# Reading a minibinder interface on a VapC toxin

The surface covered by this 91-residue minibinder lay on a VapC family toxin from a bacterial type II toxin-antitoxin system. It spanned several helices and adjoining loops, with hydrophobic side chains set among polar and charged ones.

Target: MIILDTHTLIWFIMNDVKLSNNAKKLVVSSEAVFVSVATLWEIAIKMSIGKLSLDGDFDDLFPAQLLANELKVLPIHVDHLSQVSQLPLHHRDPFDRLIIAQGMVENMPIISRDAAFDAYPVKRIW

Starting binder: MSRFEKKLVRKILKHNIISERDKKLLRKFAKEFAKFAVLSFLQVYKIVKKFAKKNGASKKLYELLLIFAGRVFKHRILHGPNDDDDDDDDQ

Computed backbone of the complex, before any changes:
């Protein structure tokens, strides 16, 4: 079981060259690939403020992408939030901190290019 | 169409109760999709949505088309655009 960070999901959907070949094949071949509610929330915000434009509305595009890619949505639980409250301030982005906390609590590797994640006791793959 | 794609169509039809019209549409889509050089999951979405709108696809059929096209594209990513020697569609 693996979890994607926000950039990984976007680059995967777009087949962006910034996505490593290792990450792409791992996401495609894994039995259970998760996307956090935190990632979907961050994307919705970026689209609403014009910082992300995809050809399609959020409410049609993302259910379709979850289905076509067989992605599972990881809800936010109180124990994830408890873990966030205890994280050292090596990384300050609130969405990334939640994804890191979820990776720690659920014992899931995170697919992320961001080496700053390595400051935490979570497995990062790229 | 590759052997993987033919098998996938049969699996979807076996496990889903849909109208005969929708079965024909799924088979039609599978043949058309085999000809696309798809480059991303964003393109998968656009192709399926366009076909679904053109043919008045039910919500259930739209979802099955997304599943079909997504699995075909994943298979191409893992095994390359070269079909794994499946030539059955050439007959």
């Amino acid at each position: 079981m693996i979890i994607l960070d926000t950039h990984t999901l976007i680059w995967f959907i777009m087949n962006d060259v910034k996505l490593s070949n290792n990450a792409k094949k791992l996401v495609v071949s894994s039995e259970a690939v998760f996307v956090s509610v935190a990632t979907l929330w961050e994307i919705a915000i970026k689209m609403s403020i014009g910082k992300l434009s995809l050809d399609g509305d959020f409410d049609d595009l993302f259910p379709a992408q979850l289905l076509a890619n067989e992605l599972k949505v990881l809800p936010i639980h109180v124990d994830h939030l408890s873990q966030v409250s205890q994280l050292p301030l090596h990384h300050r982005d609130p969405f990334d901190r939640l994804i890191i906390a979820q990776g720690m609590v659920e014992n899931m590797p995170i697919i992320s290019r961001d080496a700053a994640f390595d400051a935490y006791p979570v497995k990062r793959i790229w | 169409m590759s052997r993987f794609e033919k098998k996938l169509v049969r699996k979807i039809l076996k496990h889903n109760i849909i109208s005969e019209r929708d079965k024909k549409l799924l088979r039609k889509f599978a043949k058309e999709f085999a000809k696309f050089a798809v480059l991303s999951f964003l393109q998968v979405y656009k192709i399926v949505k366009k076909f679904a709108k053109k043919n008045g696809a039910s919500k259930k059929l739209y979802e099955l088309l997304l599943i079909f096209a997504g699995r075909v594209f994943k298979h191409r990513i893992l095994h390359g655009p070269n079909d794994d020697d499946d030539d059955d569609d050439d007959q």

All structures and binding outcomes here were computed, and none was measured. Each design was made from the template, the best binder so far, and compared with it. Mutations always refer to the binder.

## Helix 3 and the flanking contacts

The first design combined Y45L, Y62E, I67L and I77T. Binder Y45 had hydrogen-bonded to target D60 and lain against L61 and A64, while I77 rested on target K24 and V28. Binder Y62 and I67 only grazed the surface. The modelled interface deteriorated. Binder L45 kept only its nonpolar contacts, T77 lost target V28, and the salt bridge from binder K49 to target D60 disappeared. These losses may have outweighed the new contact between binder L67 and target E70.

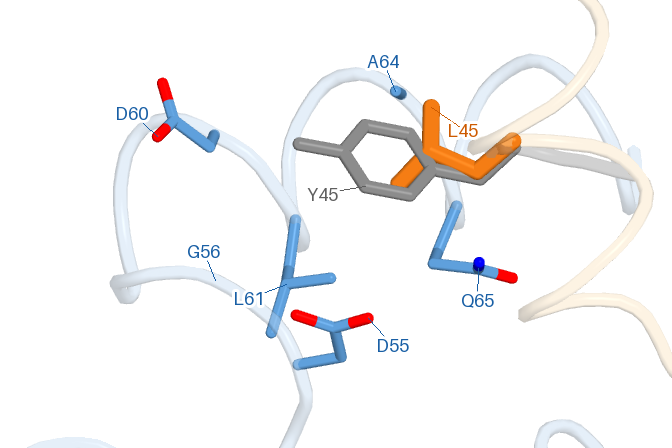
Y45L near target D60, L61 and A64, with the old side chain gray, the new one orange and target residues blue. Throughout, dashed lines are the polar contacts of just the one model drawn; the text goes by what most predictions agree on, which may be fewer bonds.

Next came Y45F, K46W, R71Y and K74V. Besides the Y45 hydrogen bond, the template had salt bridges from K46 to target D55 and from R71 and K74 to target E70. The set was expected to reduce affinity sharply. No reliable pose emerged, perhaps because so many partners for the target's acidic groups went at once.

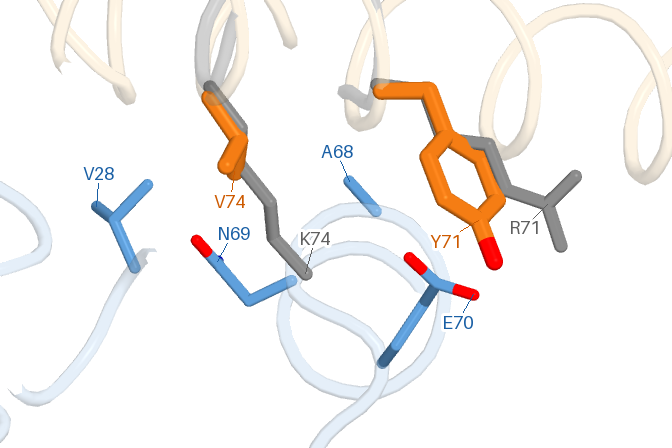
K74V and R71Y laid onto the template's pose, near target V28, N69 and E70.

L42E and Y45N altered the same tyrosine and a leucine whose backbone hydrogen-bonded to target I13. The pair was predicted to be very damaging. Binder E42 kept that bond and gained one to the backbone of target D55, but put negative charge beside this aspartate, a likely source of repulsion. Binder N45 lay against target A64 and Q65, away from D60.

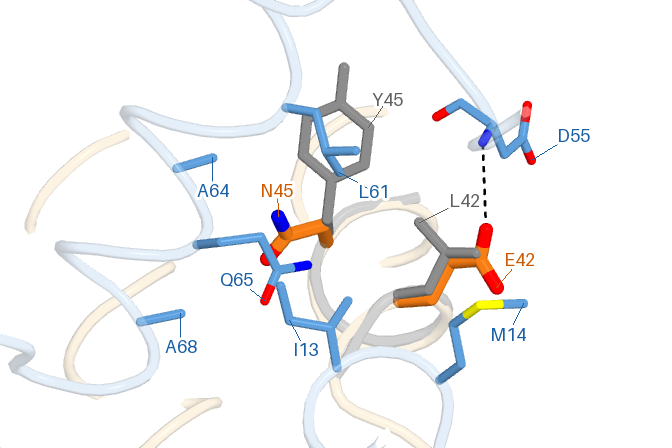
Y45N and L42E near target I13, D55, A64 and Q65.

## The loop before helix 3 and its neighbours

S40P, Y62N, I67L and K74Y were tried together. Binder S40 had touched target M14, and K74 had engaged target V28, N69 and E70; the other positions made only glancing contact. Predicted affinity fell steeply. Without a dependable pose the cause was uncertain, though a stiffer loop and the missing lysine charge were both plausible.

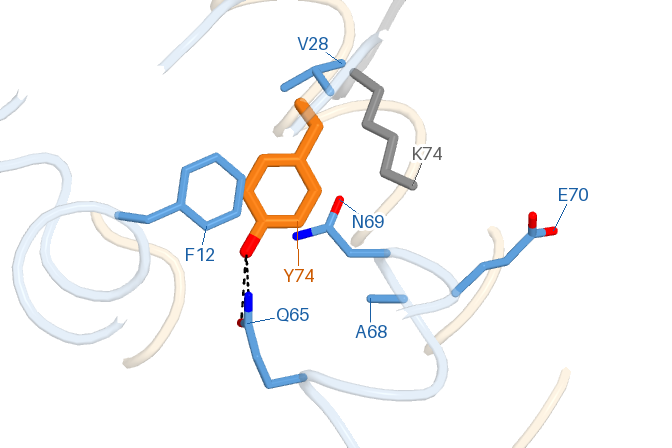
K74Y near target V28, N69 and E70.

Another design carried S40D, L42I, R71F and L78E, at positions that had met target M14, I13, E70 and the V28/S29 patch, respectively. It too was expected to bind far more weakly, and could not be placed with confidence. Adding acids while removing an arginine may have suited this partly acidic surface poorly.

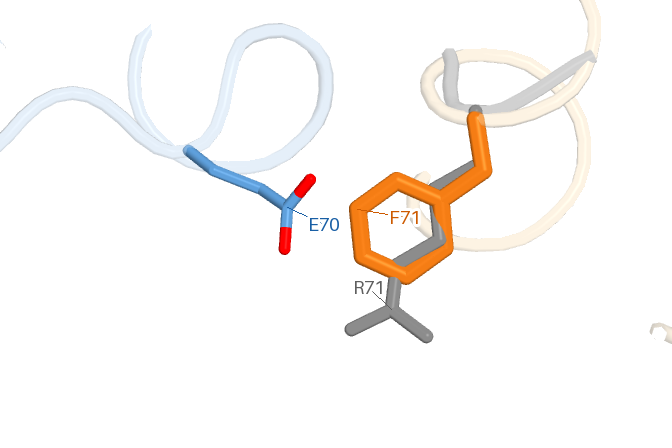
R71F laid onto the template's pose, beside target E70.

Y45G removed the side chain spanning target D60, L61 and A64, while D90L changed a tail residue with no steady target contact. The modelled interface improved, and this design became the template. Binder G45 merely brushed target Q65, and L90 made no lasting contact. The contacts did not explain the gain, but the tyrosine was evidently dispensable here.

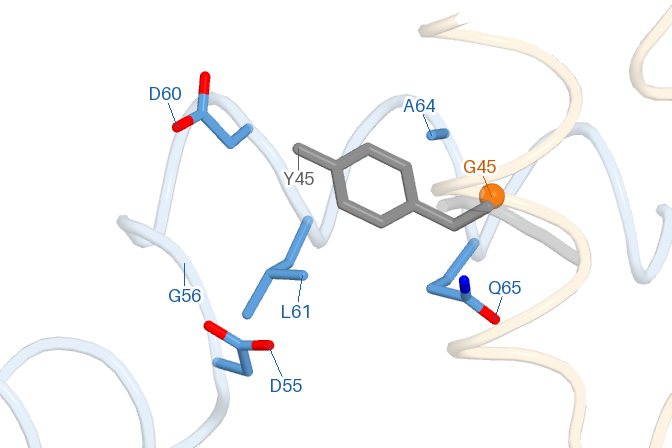
Y45G near target D60, L61, A64 and Q65.

## Around target I13 and L67

The template then received F41L, E63D, L66F and R71G. Binder F41 had sat against target F12, I13 and N69, with backbone bonds to I13 and Q65. Binder E63 touched target L67, L66 covered target A64, L67 and A68, and R71 paired with target E70. The combination was predicted to be severely damaging. Binder L41 and D63 preserved their contacts, but F66 reached only target A64, and G71 lost the salt bridge. The thinner coverage by helix 4 probably contributed.

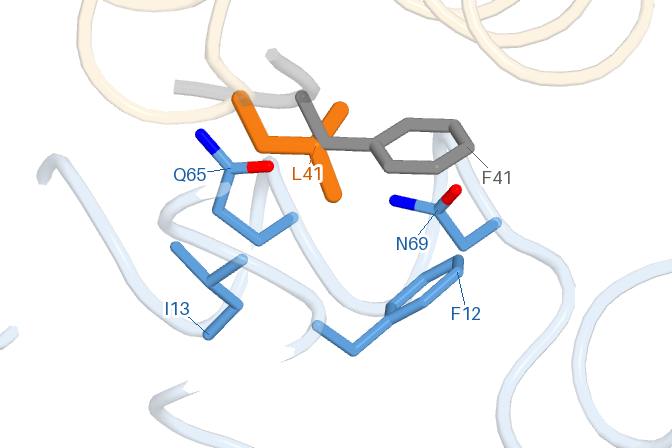
F41L near target F12, I13, Q65 and N69.

L42I, E63R, L66D and I67T followed. Binder L42 now nestled against target I13 and M14, and the other residues all touched target L67. A large drop in affinity was predicted, with no trustworthy pose. Aspartate at binder position 66 seemed a poor match for leucine and alanines, though its effect was not isolated.

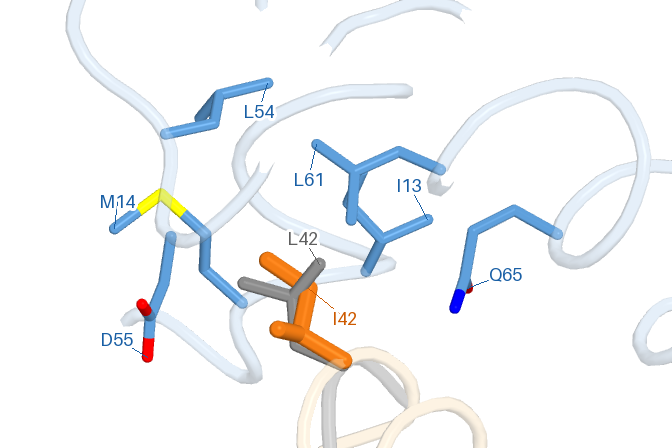
L42I near target I13, M14 and L61.

F41V, E63V, I67F and I77Q changed residues that had contacted target F12 and I13 (position 41), L67 (63 and 67), and K24 and V28 (77). The modelled interface deteriorated badly. No convincing arrangement was found, so the responsible mutation could not be identified.

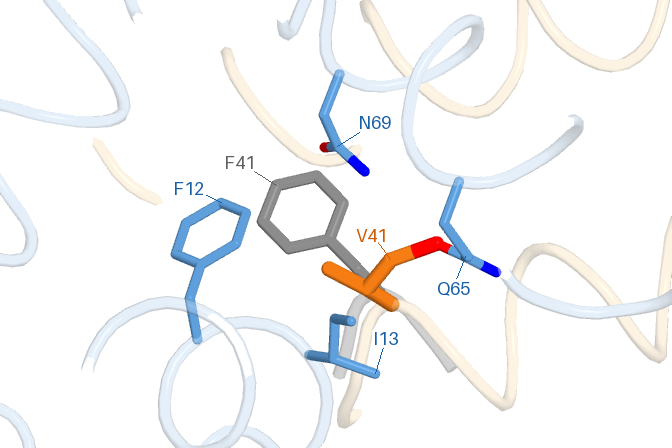
F41V near target F12, I13 and N69.

## The N15 and D60 sides of the site

L39E changed a residue whose backbone bonded to target N15, and G45Y replaced the glycine that skimmed target Q65. Together they were expected to reduce affinity. Binder E39 kept the backbone bond, Y45 recovered its old contacts, and Y62 also bonded to target D60, although L42 slipped off target M14. The extra hydrogen bonds had not ensured a better prediction, and either mutation could have been responsible.

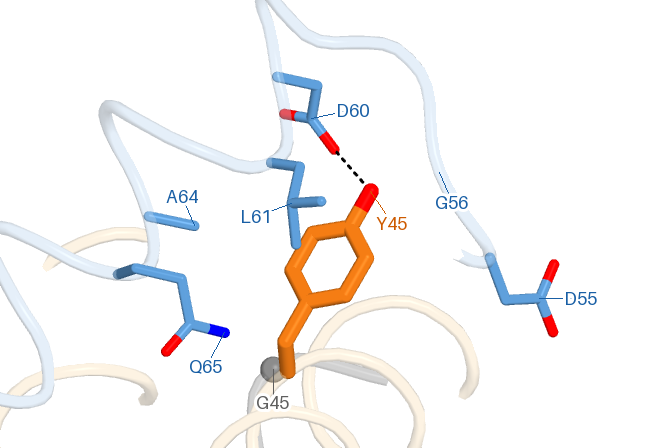
G45Y near target D60, L61 and A64.

L42I was paired with K49E, altering the leucine on target I13 and M14 and the lysine bridged to target D60. The pair was predicted to be tolerated, with little change, and the template stayed. Binder I42 reproduced the leucine's contacts. Binder E49 faced a like charge, possibly offset by a new bond from K46 to the backbone of target D55. The salt bridge to D60 thus appeared unnecessary in this setting.

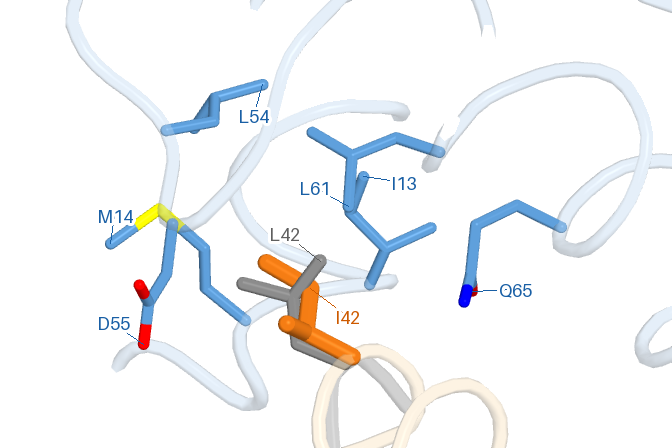
L42I near target I13, M14 and D55.

## Target F12, N69 and the helix 4 face

F41I and I77W replaced the phenylalanine beside target F12 and the isoleucine on target K24 and V28. Expected affinity dropped markedly. Binder W77 touched the same patch, but I41 lost the backbone bond to target I13, and L42 left target M14. Isoleucine branches close to the backbone, which may have disturbed the fit at the start of helix 3.

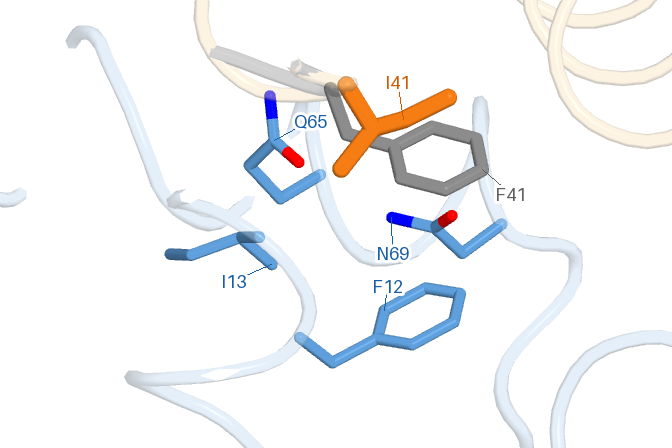
F41I near target F12, I13, Q65 and N69.

F41L returned with I67N, which changed a residue lying on target L67. The modelled interface was much poorer. Binder L41 again held the phenylalanine's contacts, whereas N67 scarcely reached the target, and binder L66 lost target A68. Weaker nonpolar packing along helix 4 was one possible reason.

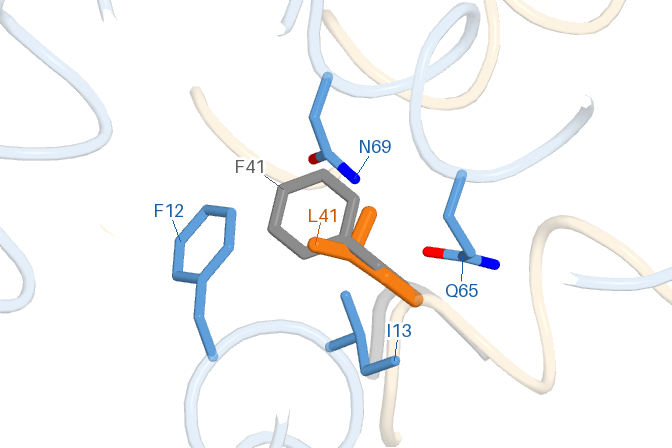
F41L beside target F12, I13 and N69.

K46R, Y62H, E63L and L66K altered the salt bridge to target D55, a faint contact with A64, and the packing around target L67 and A68. They were predicted to be highly damaging, and the pose was unresolved. A charge at binder position 66 may again have been unsuited to its nonpolar surroundings.

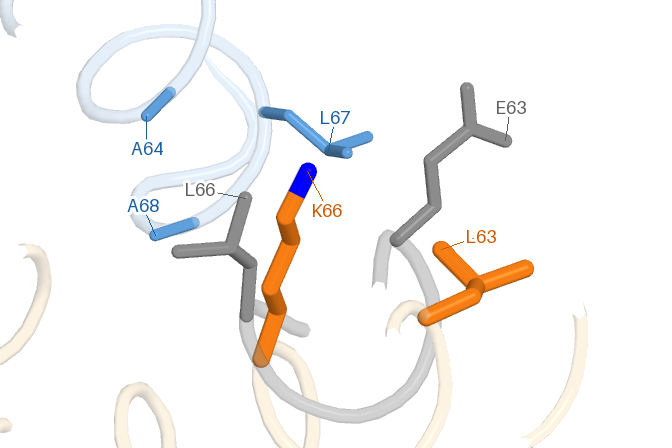
L66K and E63L near target A64, L67 and A68.

F41L, L42W, R71K and K74M changed both the residues against target I13 and those meeting target E70, N69 and V28. Predicted binding was far weaker, and no credible pose appeared. Tryptophan might have crowded a site that had accepted leucine and isoleucine.

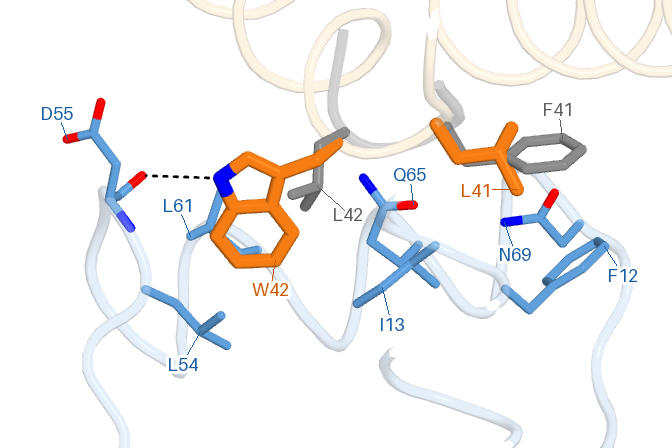
L42W and F41L near target F12, I13 and L61.

In L39I, L66M, R71Q and F73L, the outgoing residues had supplied the backbone bond to target N15, coverage of A64, L67 and A68, the E70 salt bridge and a light touch on N15. The modelled interface deteriorated greatly. Binder I39 kept its bond and L73 made no steady contact. Binder M66 touched only target A64, and Q71 offered target E70 a neutral hydrogen bond. As in the design with L66F and R71G, reduced packing and a lost charge pair probably mattered.

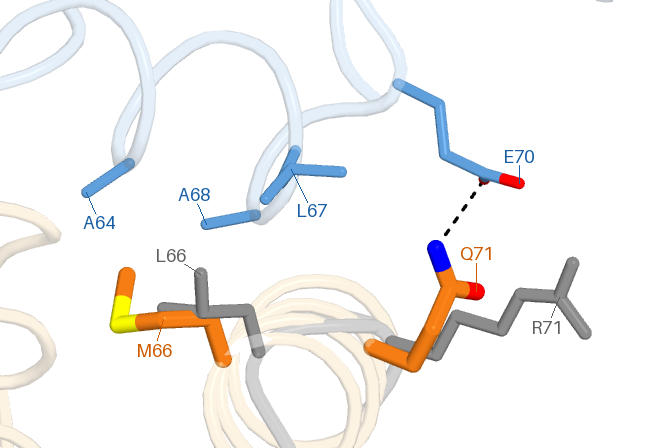
L66M and R71Q near target A64, L67, A68 and E70.

## The start of helix 3, from target M14 to D55

F41S, G45Y, K46L and A52S came together. Binder F41 had lain against target F12, I13 and N69, G45 had grazed target Q65, K46 had paired with target D55, and A52 had no steady contact. This design was expected to enhance affinity and became the template. Binder S41 kept the backbone bonds and added hydrogen bonds to target Q65 and N69, whose amides may suit a small hydroxyl better than a hydrophobic group. Binder Y45 and Y62 bonded to target D60, L46 rested on target D55, and S52 stayed clear. No single mutation could take the credit.

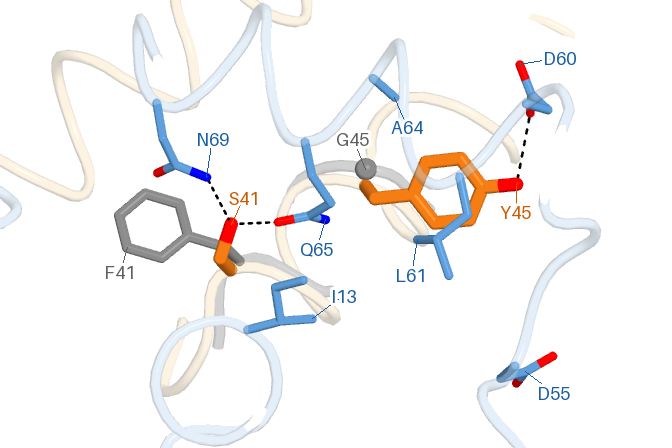
F41S and G45Y near target I13, D60, Q65 and N69.

S40P and L46K replaced the serine touching target M14 and N15 and the leucine on target D55. The pair was predicted to be strongly damaging. Binder P40 kept its contacts and K46 regained the salt bridge, but binder L39 lost its bond to target N15, and Y62 its bond to target D60. Proline's restricted backbone may have shifted the loop.

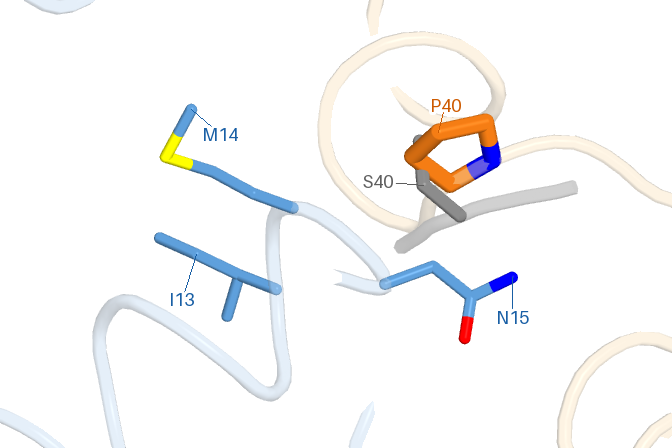
S40P near target I13, M14 and N15.

## What the predictions favored

The best design overall came from the F41S, G45Y, K46L and A52S set, and also carried the earlier D90L. Its interface was confidently modelled and was predicted to be far better than the starting one.

Final binder: MSRFEKKLVRKILKHNIISERDKKLLRKFAKEFAKFAVLSSLQVYLIVKKFSKKNGASKKLYELLLIFAGRVFKHRILHGPNDDDDDDDLQ

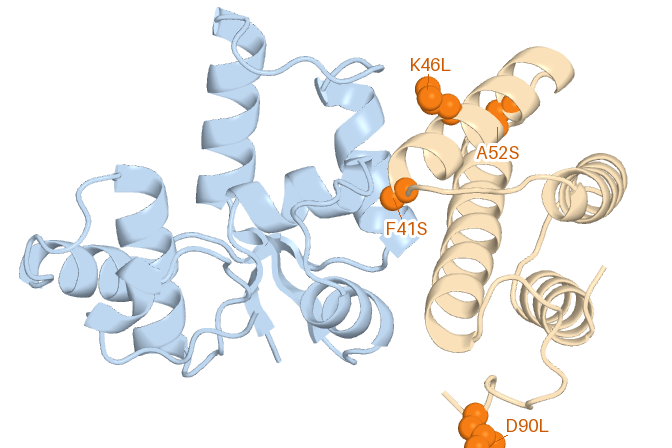
The final complex, with the target pale blue, the binder pale orange and side chains that differ from the start as orange spheres.

Because mutations came in groups, these preferences remained inferences. The predictions favored backbone bonds from binder positions 39, 41 and 42 to target N15, I13 and Q65. Serine suited binder position 41, beside target Q65 and N69, and leucine or isoleucine suited 42. Binder Y45 and Y62 could engage target D60, although glycine also served at 45, and the salt bridges from positions 46 and 49 appeared optional.

Along helix 4, the predictions favored binder L66 and I67 on the nonpolar patch around target L67, basic residues at 71 and 74 near target E70, and aliphatic residues at 77 and 78 over target V28. They argued against proline at binder position 40, aliphatic replacements at 41, acid or great bulk at 42, and replacing L66, R71 or K74.